The target is a RelE/ParE family toxin from Eubacteriales, the toxin half of a bacterial toxin-antitoxin pair. The binder is an antibody Fv, a heavy-chain and a light-chain variable domain, with residues numbered sequentially along each chain as shown.

Target sequence: MTYKIKYLPLAVQDLNDIARYLSGFYPKTARRVLKEMREKITKLGDTPRMCEVYALDPTYRKLVADQYLVFYHVNENIKVVEIHRVLRGSWNLPQYLE

Starting design: VH: QVQLQESGPGLVKPSETLSLTCTVSGGSINLTFYSWGWIRQPPGKGLEWIGSIYYRGLTDYNPSLKSRVTISVDTSKNQFSLKMNSMTAADTAVYYCARLGFGDEKDPDDLFSGRFDYWGQGTLVTVSS VL: QSALTQPPSVSGAPGQRVAISCTGSSANIGAGDGVHWYQQLPRTAPKLLIYGSNKRPSGVPDRFSGSQSGTSASLVITGLQPEDEADYFCQSADSSLRAYVFGTGTKVTVL

This is the structural model for those sequences.
């Protein structure tokens, strides 16, 4: 059974910021990275638990997409994958997940 | 229709800081698909990009100027600003603000490198003692 | 700073065709991310003329056209008019500098 994908407001903002960072100087990279990320996120609807649990906050699962990490929850009650954040893997992640 | 207007002093003394503001009218500065840039042109010479800002604060600077340039945005006033420290005679130029766009108006999914689609009229800044 | 190379001037009679070259490198034009062209009439701000190497914004006559091949781009004006007398600048992003770079500029003279 396929879960629905829901992007929370901060995740949408994260994606817009990534698009702005990559565009301008790397527009083809921006298109490729965002398309591949969208495809991986969409796949979570079929396999919501395929990604590892985030050790520092186990309410999150962590999808790796290029140099970015997609942090999400699986809401079993309503069959929804909730996309909470999309962050650069090199960042100090705990301050962005508070 | 979006319009941009530069404002600030036309004369700056050597070693002082240039401060310019660009006021955006006919549209919002809070656009996710645009950034806002500063470009300068010494009299009779070519164009040089100084830097740009996305309304959420992401900045990019010309590496040759980065050490003395700060660009900021005030979304409540629909304005963005340029500060350039340590001005010299070589910095005498017409300074333009401009909107920086990335997409194709006929195909929004087709992205290009940044381009300046609306420009202010320019303001001459002379550095003289 | 890097600049894209353009001829300093070109000229033609009314009705003729002129071409302006813009030469860069693999880090800028050669990346294939689009070359943009600006027209600057005397004592005015630049105006976007061509974007994405070959696309015209609304209001730009079809006698202006652009192309790109390899590390070079070209702006062509057919049916040259007196009002086309201006400076023309190409522009690209440079991925290695993480900067926007302009061409050296070309003055078009209508004879």
């Amino acid at each position: 059974m396929t879960y629905k994908i829901k992007y929370l407001p901060l995740a949408v903002q994260d994606l817009n910021d990534i698009a702005r960072y990559l565009s301008g100087f790397y527009p083809k990279t921006a298109r490729r990275v965002l398309k591949e990320m969208r495809e991986k996120i969409t796949k979570l609807g079929d396999t919501p638990r395929m990604c590892e649990v985030y050790a520092l906050d186990p309410t999150y699962r962590k999808l790796v997409a290029d140099q970015y990490l997609v942090f999400y929850h699986v809401n079993e009650n309503i069959k929804v994958v909730e996309i909470h954040r999309v962050l650069r893997g090199s960042w100090n992640l705990p301050q962005y997940l508070e | 229709q979006v319009q941009l207007q530069e404002s600030g002093p036309g004369l700056v003394k050597p070693s002082e800081t240039l401060s310019l503001t660009c006021t955006v009218s006919g549209g919002s500065i809070n656009l996710t698909f645009y950034s806002w840039g500063w470009i300068r042109q010494p009299p009779g010479k070519g164009l040089e990009w100084i830097g740009s800002i996305y309304y959420r604060g992401l900045t990019d600077y010309n590496p040759s100027l980065k050490s003395r340039v700060t660009i900021s945005v005030d979304t409540s006033k629909n304005q963005f600003s340029l500060k350039m420290n340590s001005m010299t005679a070589a910095d005498t130029a017409v300074y333009y603000c401009a909107r920086l766009g990335f997409g194709d108006e006929k195909d929004p999914d087709d992205l290009f490198s940044g381009r300046f689609d609306y420009w202010g009229q320019g303001t001459l800044v002379t550095v003289s003692s | 700073q890097s600049a894209l190379t353009q001829p300093p001037s070109v000229s033609g009679a009314p009705g003729q065709r002129v071409a302006i070259s813009c030469t860069g490198s693999s880090a800028n034009i050669g990346a294939g991310d689009g070359v943009h062209w600006y027209q600057q009439l005397p004592r005015t701000a630049p105006k976007l003329l061509i974007y994405g190497s070959n696309k015209r914004p609304s209001g730009v006559p079809d006698r202006f056209s652009g192309s790109q091949s390899g590390t070079s781009a070209s702006l062509v004006i057919t049916g040259l008019q007196p009002e086309d007398e201006a400076d023309y600048f190409c522009q690209s992003a440079d991925s290695s500098l993480r900067a926007y770079v302009f061409g050296t500029g070309t003055k078009v003279t209508v004879l």

Structures and rankings alike were computed by a prediction model, not measured, so whether any of these designs really binds is unknown.

The starting design sat across two helical stretches of the toxin and the loop between them, Gly24-Phe25-Tyr26. On the first helix, heavy-chain Arg56 formed a salt bridge with target Asp17 and a hydrogen bond to target Gln13, while heavy-chain Tyr54 and Phe102 lay against target Arg20. Target Phe25 was enclosed by both chains: heavy-chain Trp49 and Asp60 on one side, light-chain Ala93, Arg98 and Tyr100 on the other. The backbone of light-chain Ser95 hydrogen-bonded to target Tyr26, and the backbone of heavy-chain Asp109 to target Arg31. Each step below made one or more changes to the best design so far, the parent, and they were carried forward only if the result ranked higher.

The first step combined three changes: heavy-chain serine 35 to threonine, heavy-chain leucine 58 to proline, and light-chain tyrosine 100 to histidine. The variant ranked far lower than the parent. In the parent, Leu58 lay against target Tyr21, Tyr100 covered target Gly24 and Phe25, and Ser35 only grazed target Arg20. The model found no settled placement for the variant, so its new contacts cannot be read. Proline restricts the backbone and may have disturbed the second heavy-chain loop, but the three changes cannot be separated.

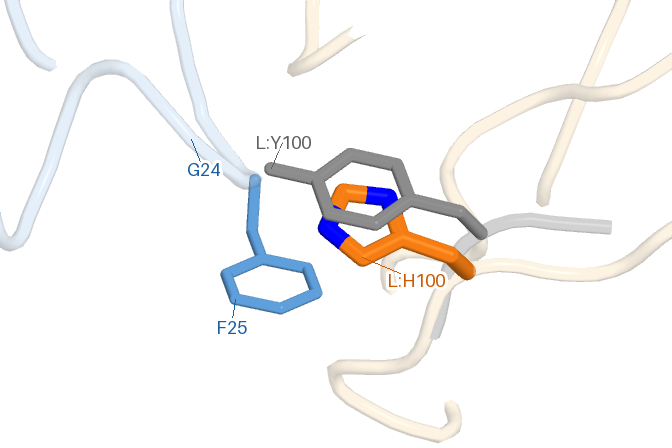
Light-chain tyrosine 100 to histidine, with the old side chain in gray, the new one in orange, and target Gly24 and Phe25 in blue. Throughout, dashed lines are the polar contacts of just the one model drawn; the description keeps to bonds found in a majority of the models.

Next came heavy-chain phenylalanine 33 to tyrosine, light-chain serine 95 to leucine, and light-chain tyrosine 100 to arginine. Predicted affinity was lower. Position 33 made the same slight contact with target Arg20 as before. Leu95 lost the backbone hydrogen bond to target Tyr26 and rested on target Phe25 instead. Arg100 kept its packing on Phe25 and gained a side-chain hydrogen bond to the backbone of target Gly24, yet heavy-chain Trp49 lost its own contact with Phe25. The new bond evidently did not make up for the losses, though which change cost most is unclear.

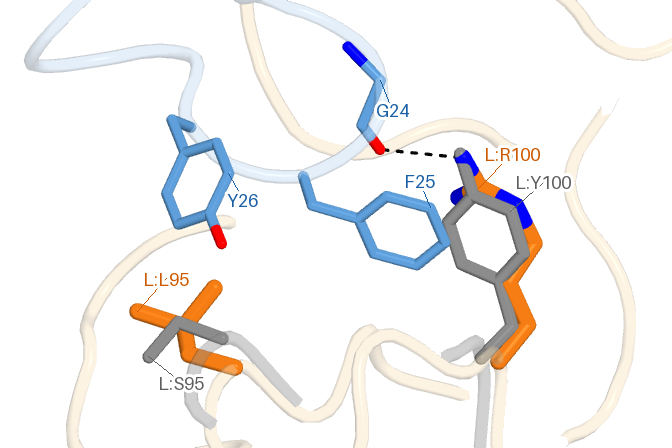
Light-chain tyrosine 100 to arginine and serine 95 to leucine, near target Gly24, Phe25 and Tyr26.

The third step changed heavy-chain tyrosine 54 to aspartate, heavy-chain leucine 58 to asparagine, and light-chain serine 95 to leucine. This variant, too, fell far below the parent. Tyr54 had packed on target Arg20, Leu58 on target Tyr21, and Ser95 had held target Tyr26 through its backbone. No reliable placement was predicted afterward. Aspartate could in principle attract Arg20, but any such gain did not rescue the combination; the likelier reading is that too much contact surface was lost at once.

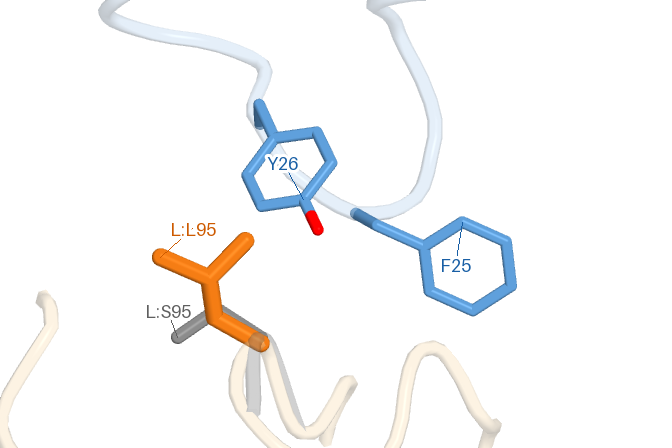
Light-chain serine 95 to leucine, laid onto the earlier design's pose, with target Phe25 and Tyr26.

A single change followed, light-chain arginine 98 to phenylalanine, and it ranked far lower. Because it was made alone, the drop belongs to this position. The Arg98 side chain had hydrogen-bonded to the backbone of target Tyr21 while packing on Tyr21 and Phe25. Phenylalanine can pack but cannot form that hydrogen bond, which probably explains the loss, although the variant's own placement was too uncertain to inspect.

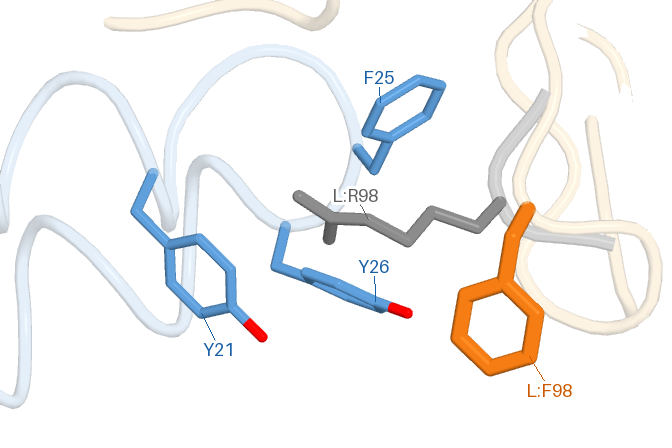
Light-chain arginine 98 to phenylalanine, laid onto the earlier design's pose, with target Tyr21, Phe25 and Tyr26.

The fifth step brought together heavy-chain leucine 111 to isoleucine, light-chain aspartate 94 to threonine, and light-chain serine 95 to asparagine. Predicted affinity was much lower. In the parent, Leu111 just reached target Ser23, Pro27 and Arg31, and Asp94 grazed Phe25; only Ser95, bonded to and packed on target Tyr26, made substantial contact. With the variant left unplaced by the model, the contacts do not explain why such modest substitutions cost so much.

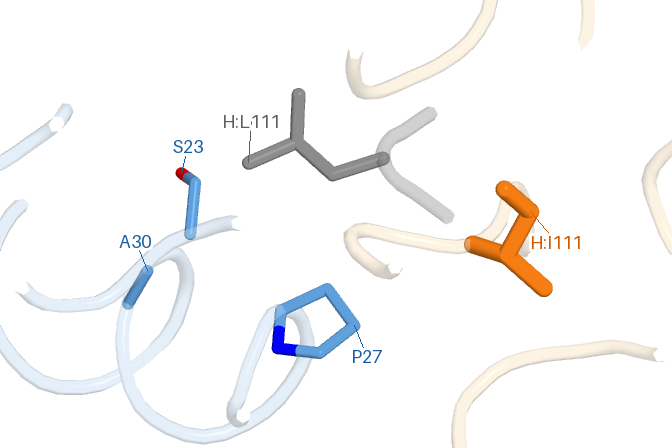
Heavy-chain leucine 111 to isoleucine, laid onto the earlier design's pose, with target Ser23, Pro27 and Ala30.

Three heavy-chain changes made up the next step: tyrosine 34 to aspartate, phenylalanine 102 to serine, and aspartate 110 to tyrosine. The result ranked lower than the parent. Phe102 had covered target Arg20, Ser23 and Gly24; Ser102 touched none of them, as expected of so small a side chain. Tyr110 lost the light contact Asp110 had made with target Arg31, and Asp34 still only brushed Arg20. Heavy-chain Phe33 newly packed on target Asn16 and Ser35 hydrogen-bonded to Arg20, but the backbone bonds from Thr32 to Arg20 and from Asp109 to Arg31 disappeared.

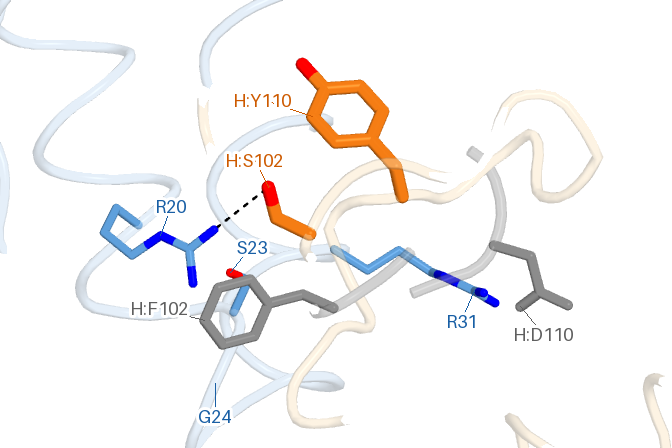
Heavy-chain phenylalanine 102 to serine and aspartate 110 to tyrosine, with target Arg20, Ser23, Gly24 and Arg31.

Heavy-chain tyrosine 34 to aspartate was then tried with heavy-chain aspartate 60 to proline and light-chain serine 95 to arginine. It ranked far lower. Asp60 had packed on target Phe25, and Ser95 had sat snugly against target Tyr26 with its backbone bond. Arginine 95 would bring a long, positively charged side chain close to target Lys28, a plausible source of repulsion, but the model gave no dependable pose and the three effects remain entangled.

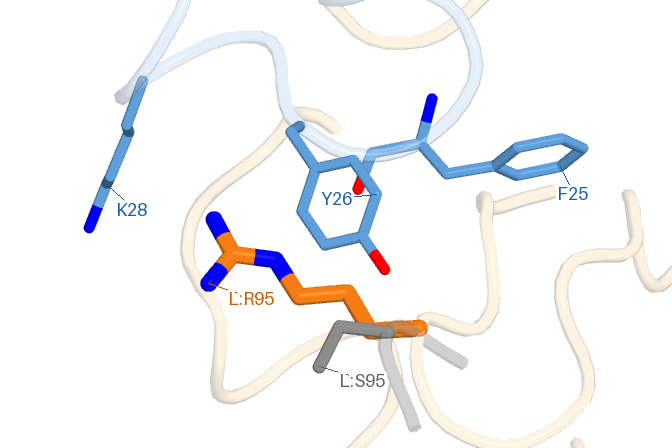
Light-chain serine 95 to arginine, with target Phe25, Tyr26 and Lys28.

The eighth step made one change, heavy-chain phenylalanine 102 to leucine. Predicted affinity dropped far below the parent's. Leucine is also hydrophobic, so greasiness alone seems not to be what this position needs; the flat aromatic ring over target Arg20, Ser23 and Gly24 probably matters. The variant's contacts could not be read with any confidence.

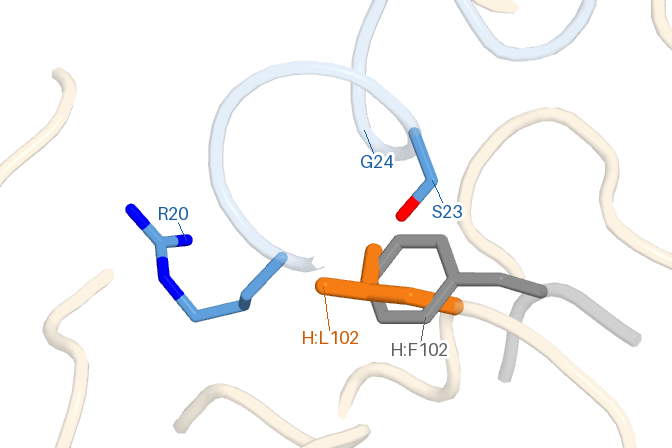
Heavy-chain phenylalanine 102 to leucine, with target Arg20, Ser23 and Gly24.

Heavy-chain serine 35 to isoleucine, arginine 56 to leucine, and aspartate 60 to glutamate came next, and together they ranked far lower. Arg56 had supplied both the salt bridge to target Asp17 and the hydrogen bond to target Gln13. Uncharged leucine can form neither, a likely contributor to the loss, though the other two changes may have added to it and no firm pose was available to compare.

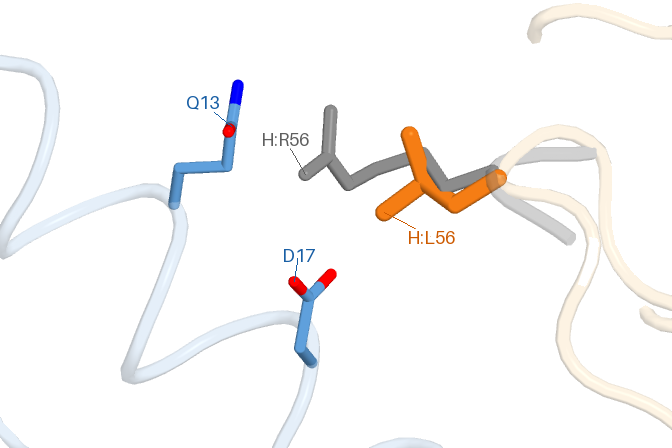
Heavy-chain arginine 56 to leucine, laid onto the earlier design's pose, with target Gln13 and Asp17.

Position 102 was revisited alone, with heavy-chain phenylalanine 102 to histidine. This variant ranked level with the parent, which was therefore kept. His102 still packed on target Arg20 and added a hydrogen bond to it, but gave up the packing on Ser23 and Gly24. Histidine keeps an aromatic ring, which may be why it was tolerated where leucine was not.

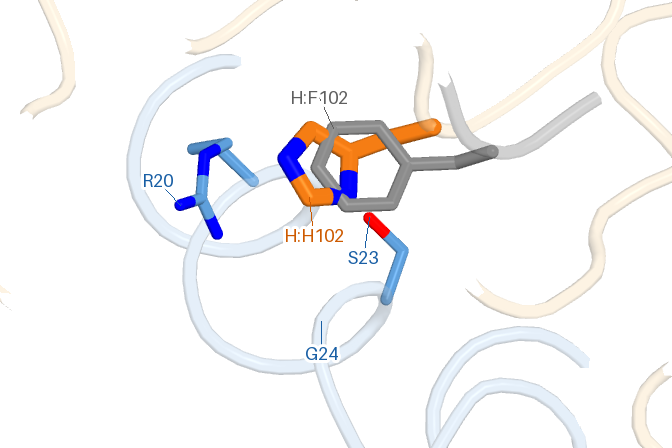
Heavy-chain phenylalanine 102 to histidine, with target Arg20, Ser23 and Gly24.

In the eleventh step, heavy-chain serine 113 to alanine was the only change. It ranked higher and became the new parent. Position 113 itself still made only slight contact, with target Ser23, Gly24 and Pro27. Nearby, heavy-chain Leu111 now packed on Pro27, while the backbone bond from Asp109 to Arg31 was lost. Removing a polar hydroxyl beside Pro27 may favor a closer nonpolar fit.

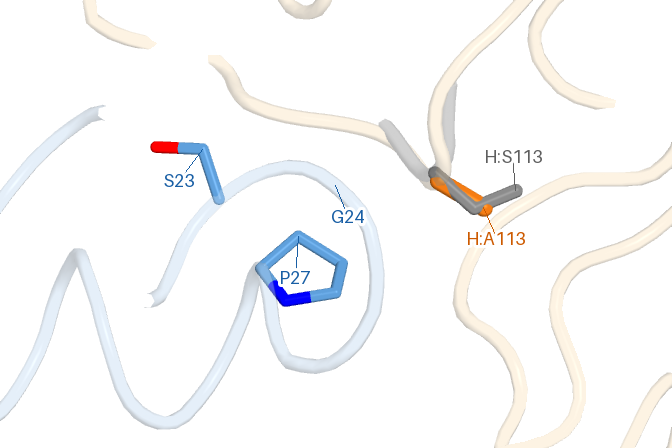
Heavy-chain serine 113 to alanine, with target Ser23, Gly24 and Pro27.

On that parent, three heavy-chain changes were made: phenylalanine 33 to tyrosine, leucine 111 to phenylalanine, and phenylalanine 112 to valine. Predicted affinity was higher again, and all three were carried forward. The clearest difference was at position 111. Leu111 had packed on target Pro27 alone, whereas Phe111 spread over Ala19, Ser23, Pro27, Ala30, Arg31 and Leu34. Ala113 now packed on Pro27 too, while positions 33 and 112 kept their slight contacts. The larger aromatic side chain is the likeliest source of the gain, but it was not tested alone.

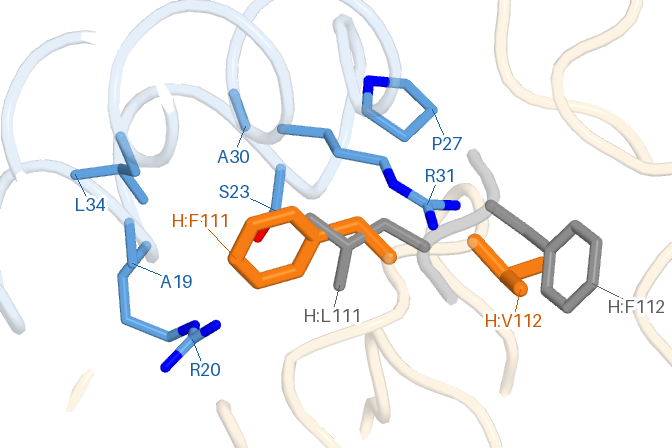
Heavy-chain leucine 111 to phenylalanine and phenylalanine 112 to valine, with target Ala19, Arg20, Ser23, Pro27, Ala30, Arg31 and Leu34.

The next step changed heavy-chain asparagine 30 to serine, leucine 100 to isoleucine, and arginine 115 to tyrosine. The variant ranked higher and became the parent. None of the three positions held steady contact with the toxin before or after, and Ala113 even lost its packing on Pro27. The contacts do not explain the improvement; an effect within the antibody itself is possible.

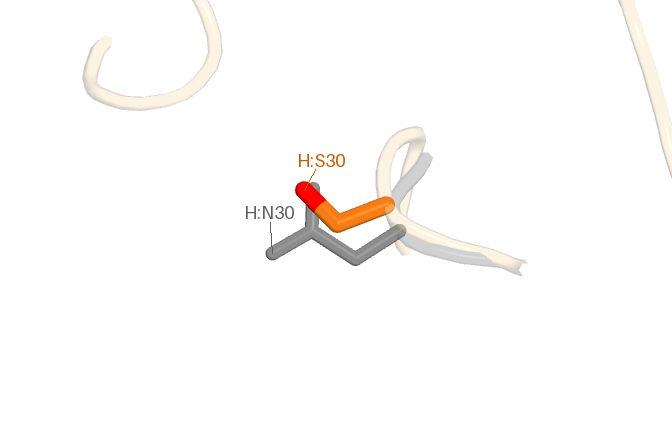
Heavy-chain asparagine 30 to serine, with no target residue close enough to be drawn.

Heavy-chain phenylalanine 111 to glutamine was then combined with light-chain serine 95 to glycine and light-chain tyrosine 100 to serine. The outcome was a much lower rank. Phe111 had packed on target Ser23, Pro27, Ala30, Arg31 and Leu34, with a backbone bond to Arg31; Gln111 merely touched Pro27 and Arg31. Heavy-chain Asp110 also lost its salt bridge with Arg31. Gly95 kept the backbone bond to Tyr26 but not the packing, and Ser100 only skimmed Phe25. Smaller or more polar side chains had replaced good packing at several places together.

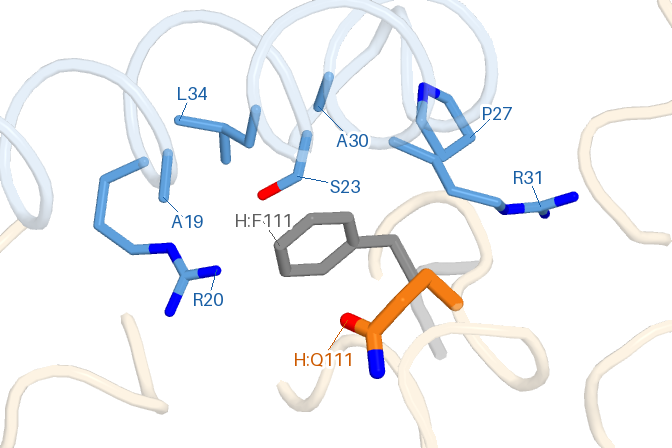
Heavy-chain phenylalanine 111 to glutamine, with target Ala19, Arg20, Ser23, Pro27, Ala30, Arg31 and Leu34.

Heavy-chain threonine 32 to serine, light-chain serine 95 to leucine, and light-chain tyrosine 100 to histidine formed the following step, which also ranked far lower. Ser32 reproduced the contacts of Thr32, packing on target Asn16 and bonding to Arg20 through its backbone, so the visible damage lay elsewhere. Leu95 lost its backbone bond to Tyr26, His100 lost its packing on Gly24, and light-chain Arg98 let go of Tyr21. A new hydrogen bond from heavy-chain Tyr54 to Asp17 did not compensate.

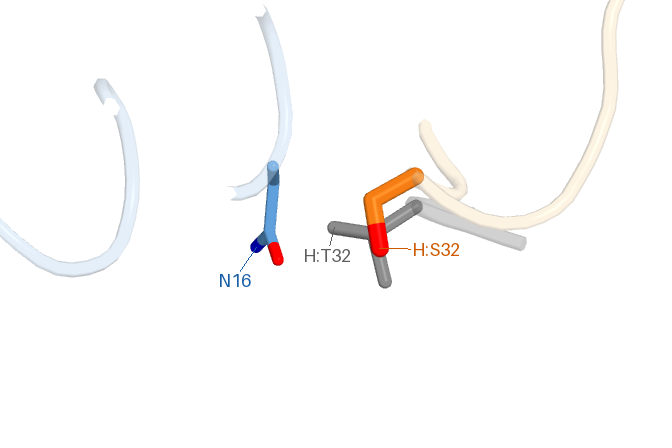
Heavy-chain threonine 32 to serine, with target Asn16.

The last step joined heavy-chain tyrosine 54 to leucine, heavy-chain arginine 56 to phenylalanine, and light-chain aspartate 33 to serine. Its predicted affinity was far lower than the parent's. Phe56 still packed on target Asp17 but had neither the salt bridge nor the bond to Gln13, and an uncharged ring is a poor substitute beside an acidic residue. Leu54 exchanged contact with Asp17 for contact with Tyr21, and Ser33 still packed on Pro27. New hydrogen bonds from heavy-chain Tyr33 to Asn16 and Tyr55 to Gln13 were not enough.

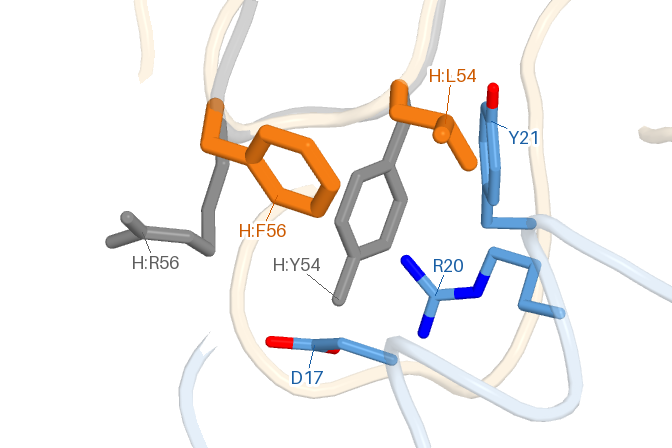
Heavy-chain tyrosine 54 to leucine and arginine 56 to phenylalanine, with the old binder laid onto the new pose and target Asp17, Arg20 and Tyr21 shown.

The best design was therefore the parent from the thirteenth step, which ranked far higher than the start. It carried seven heavy-chain changes: Ser30, Tyr33, Ile100, Phe111, Val112, Ala113 and Tyr115.

Final design: VH: QVQLQESGPGLVKPSETLSLTCTVSGGSISLTYYSWGWIRQPPGKGLEWIGSIYYRGLTDYNPSLKSRVTISVDTSKNQFSLKMNSMTAADTAVYYCARIGFGDEKDPDDFVAGYFDYWGQGTLVTVSS VL: QSALTQPPSVSGAPGQRVAISCTGSSANIGAGDGVHWYQQLPRTAPKLLIYGSNKRPSGVPDRFSGSQSGTSASLVITGLQPEDEADYFCQSADSSLRAYVFGTGTKVTVL

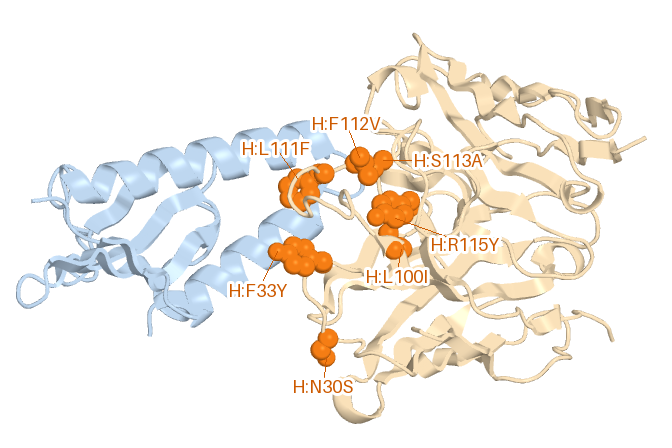
The whole final complex, with the target in pale blue, the binder in pale orange, and the side chains that differ from the start as orange spheres.

For this toxin, the predictions favor a binder that encloses Phe25 and follows the helices on either side. The firmest lessons come from changes made alone. Light-chain position 98 favored arginine, which can both pack and hydrogen-bond, over phenylalanine. Heavy-chain position 102 favored an aromatic ring: phenylalanine and histidine ranked alike, leucine far lower. Position 113 favored small, nonpolar alanine over serine.

Other lessons are less certain because changes came together. Heavy-chain position 111 appears to want a large aromatic side chain against Pro27, Ala30 and Leu34, and polar glutamine is best avoided. Position 56 appears to want a positive charge facing Asp17, since both variants without one ranked far lower. Tyrosine at heavy-chain 54 and light-chain 100, leucine at heavy-chain 58, and serine at light-chain 95 were never replaced in a variant that ranked higher, so keeping them is the cautious choice. Tyrosine at heavy-chain 33 appeared in both a lower-ranked and a higher-ranked combination, so its own value remains open. Finally, the gain from changes at positions 30, 100 and 115 suggests that residues away from the toxin can also matter, for reasons the contacts do not show.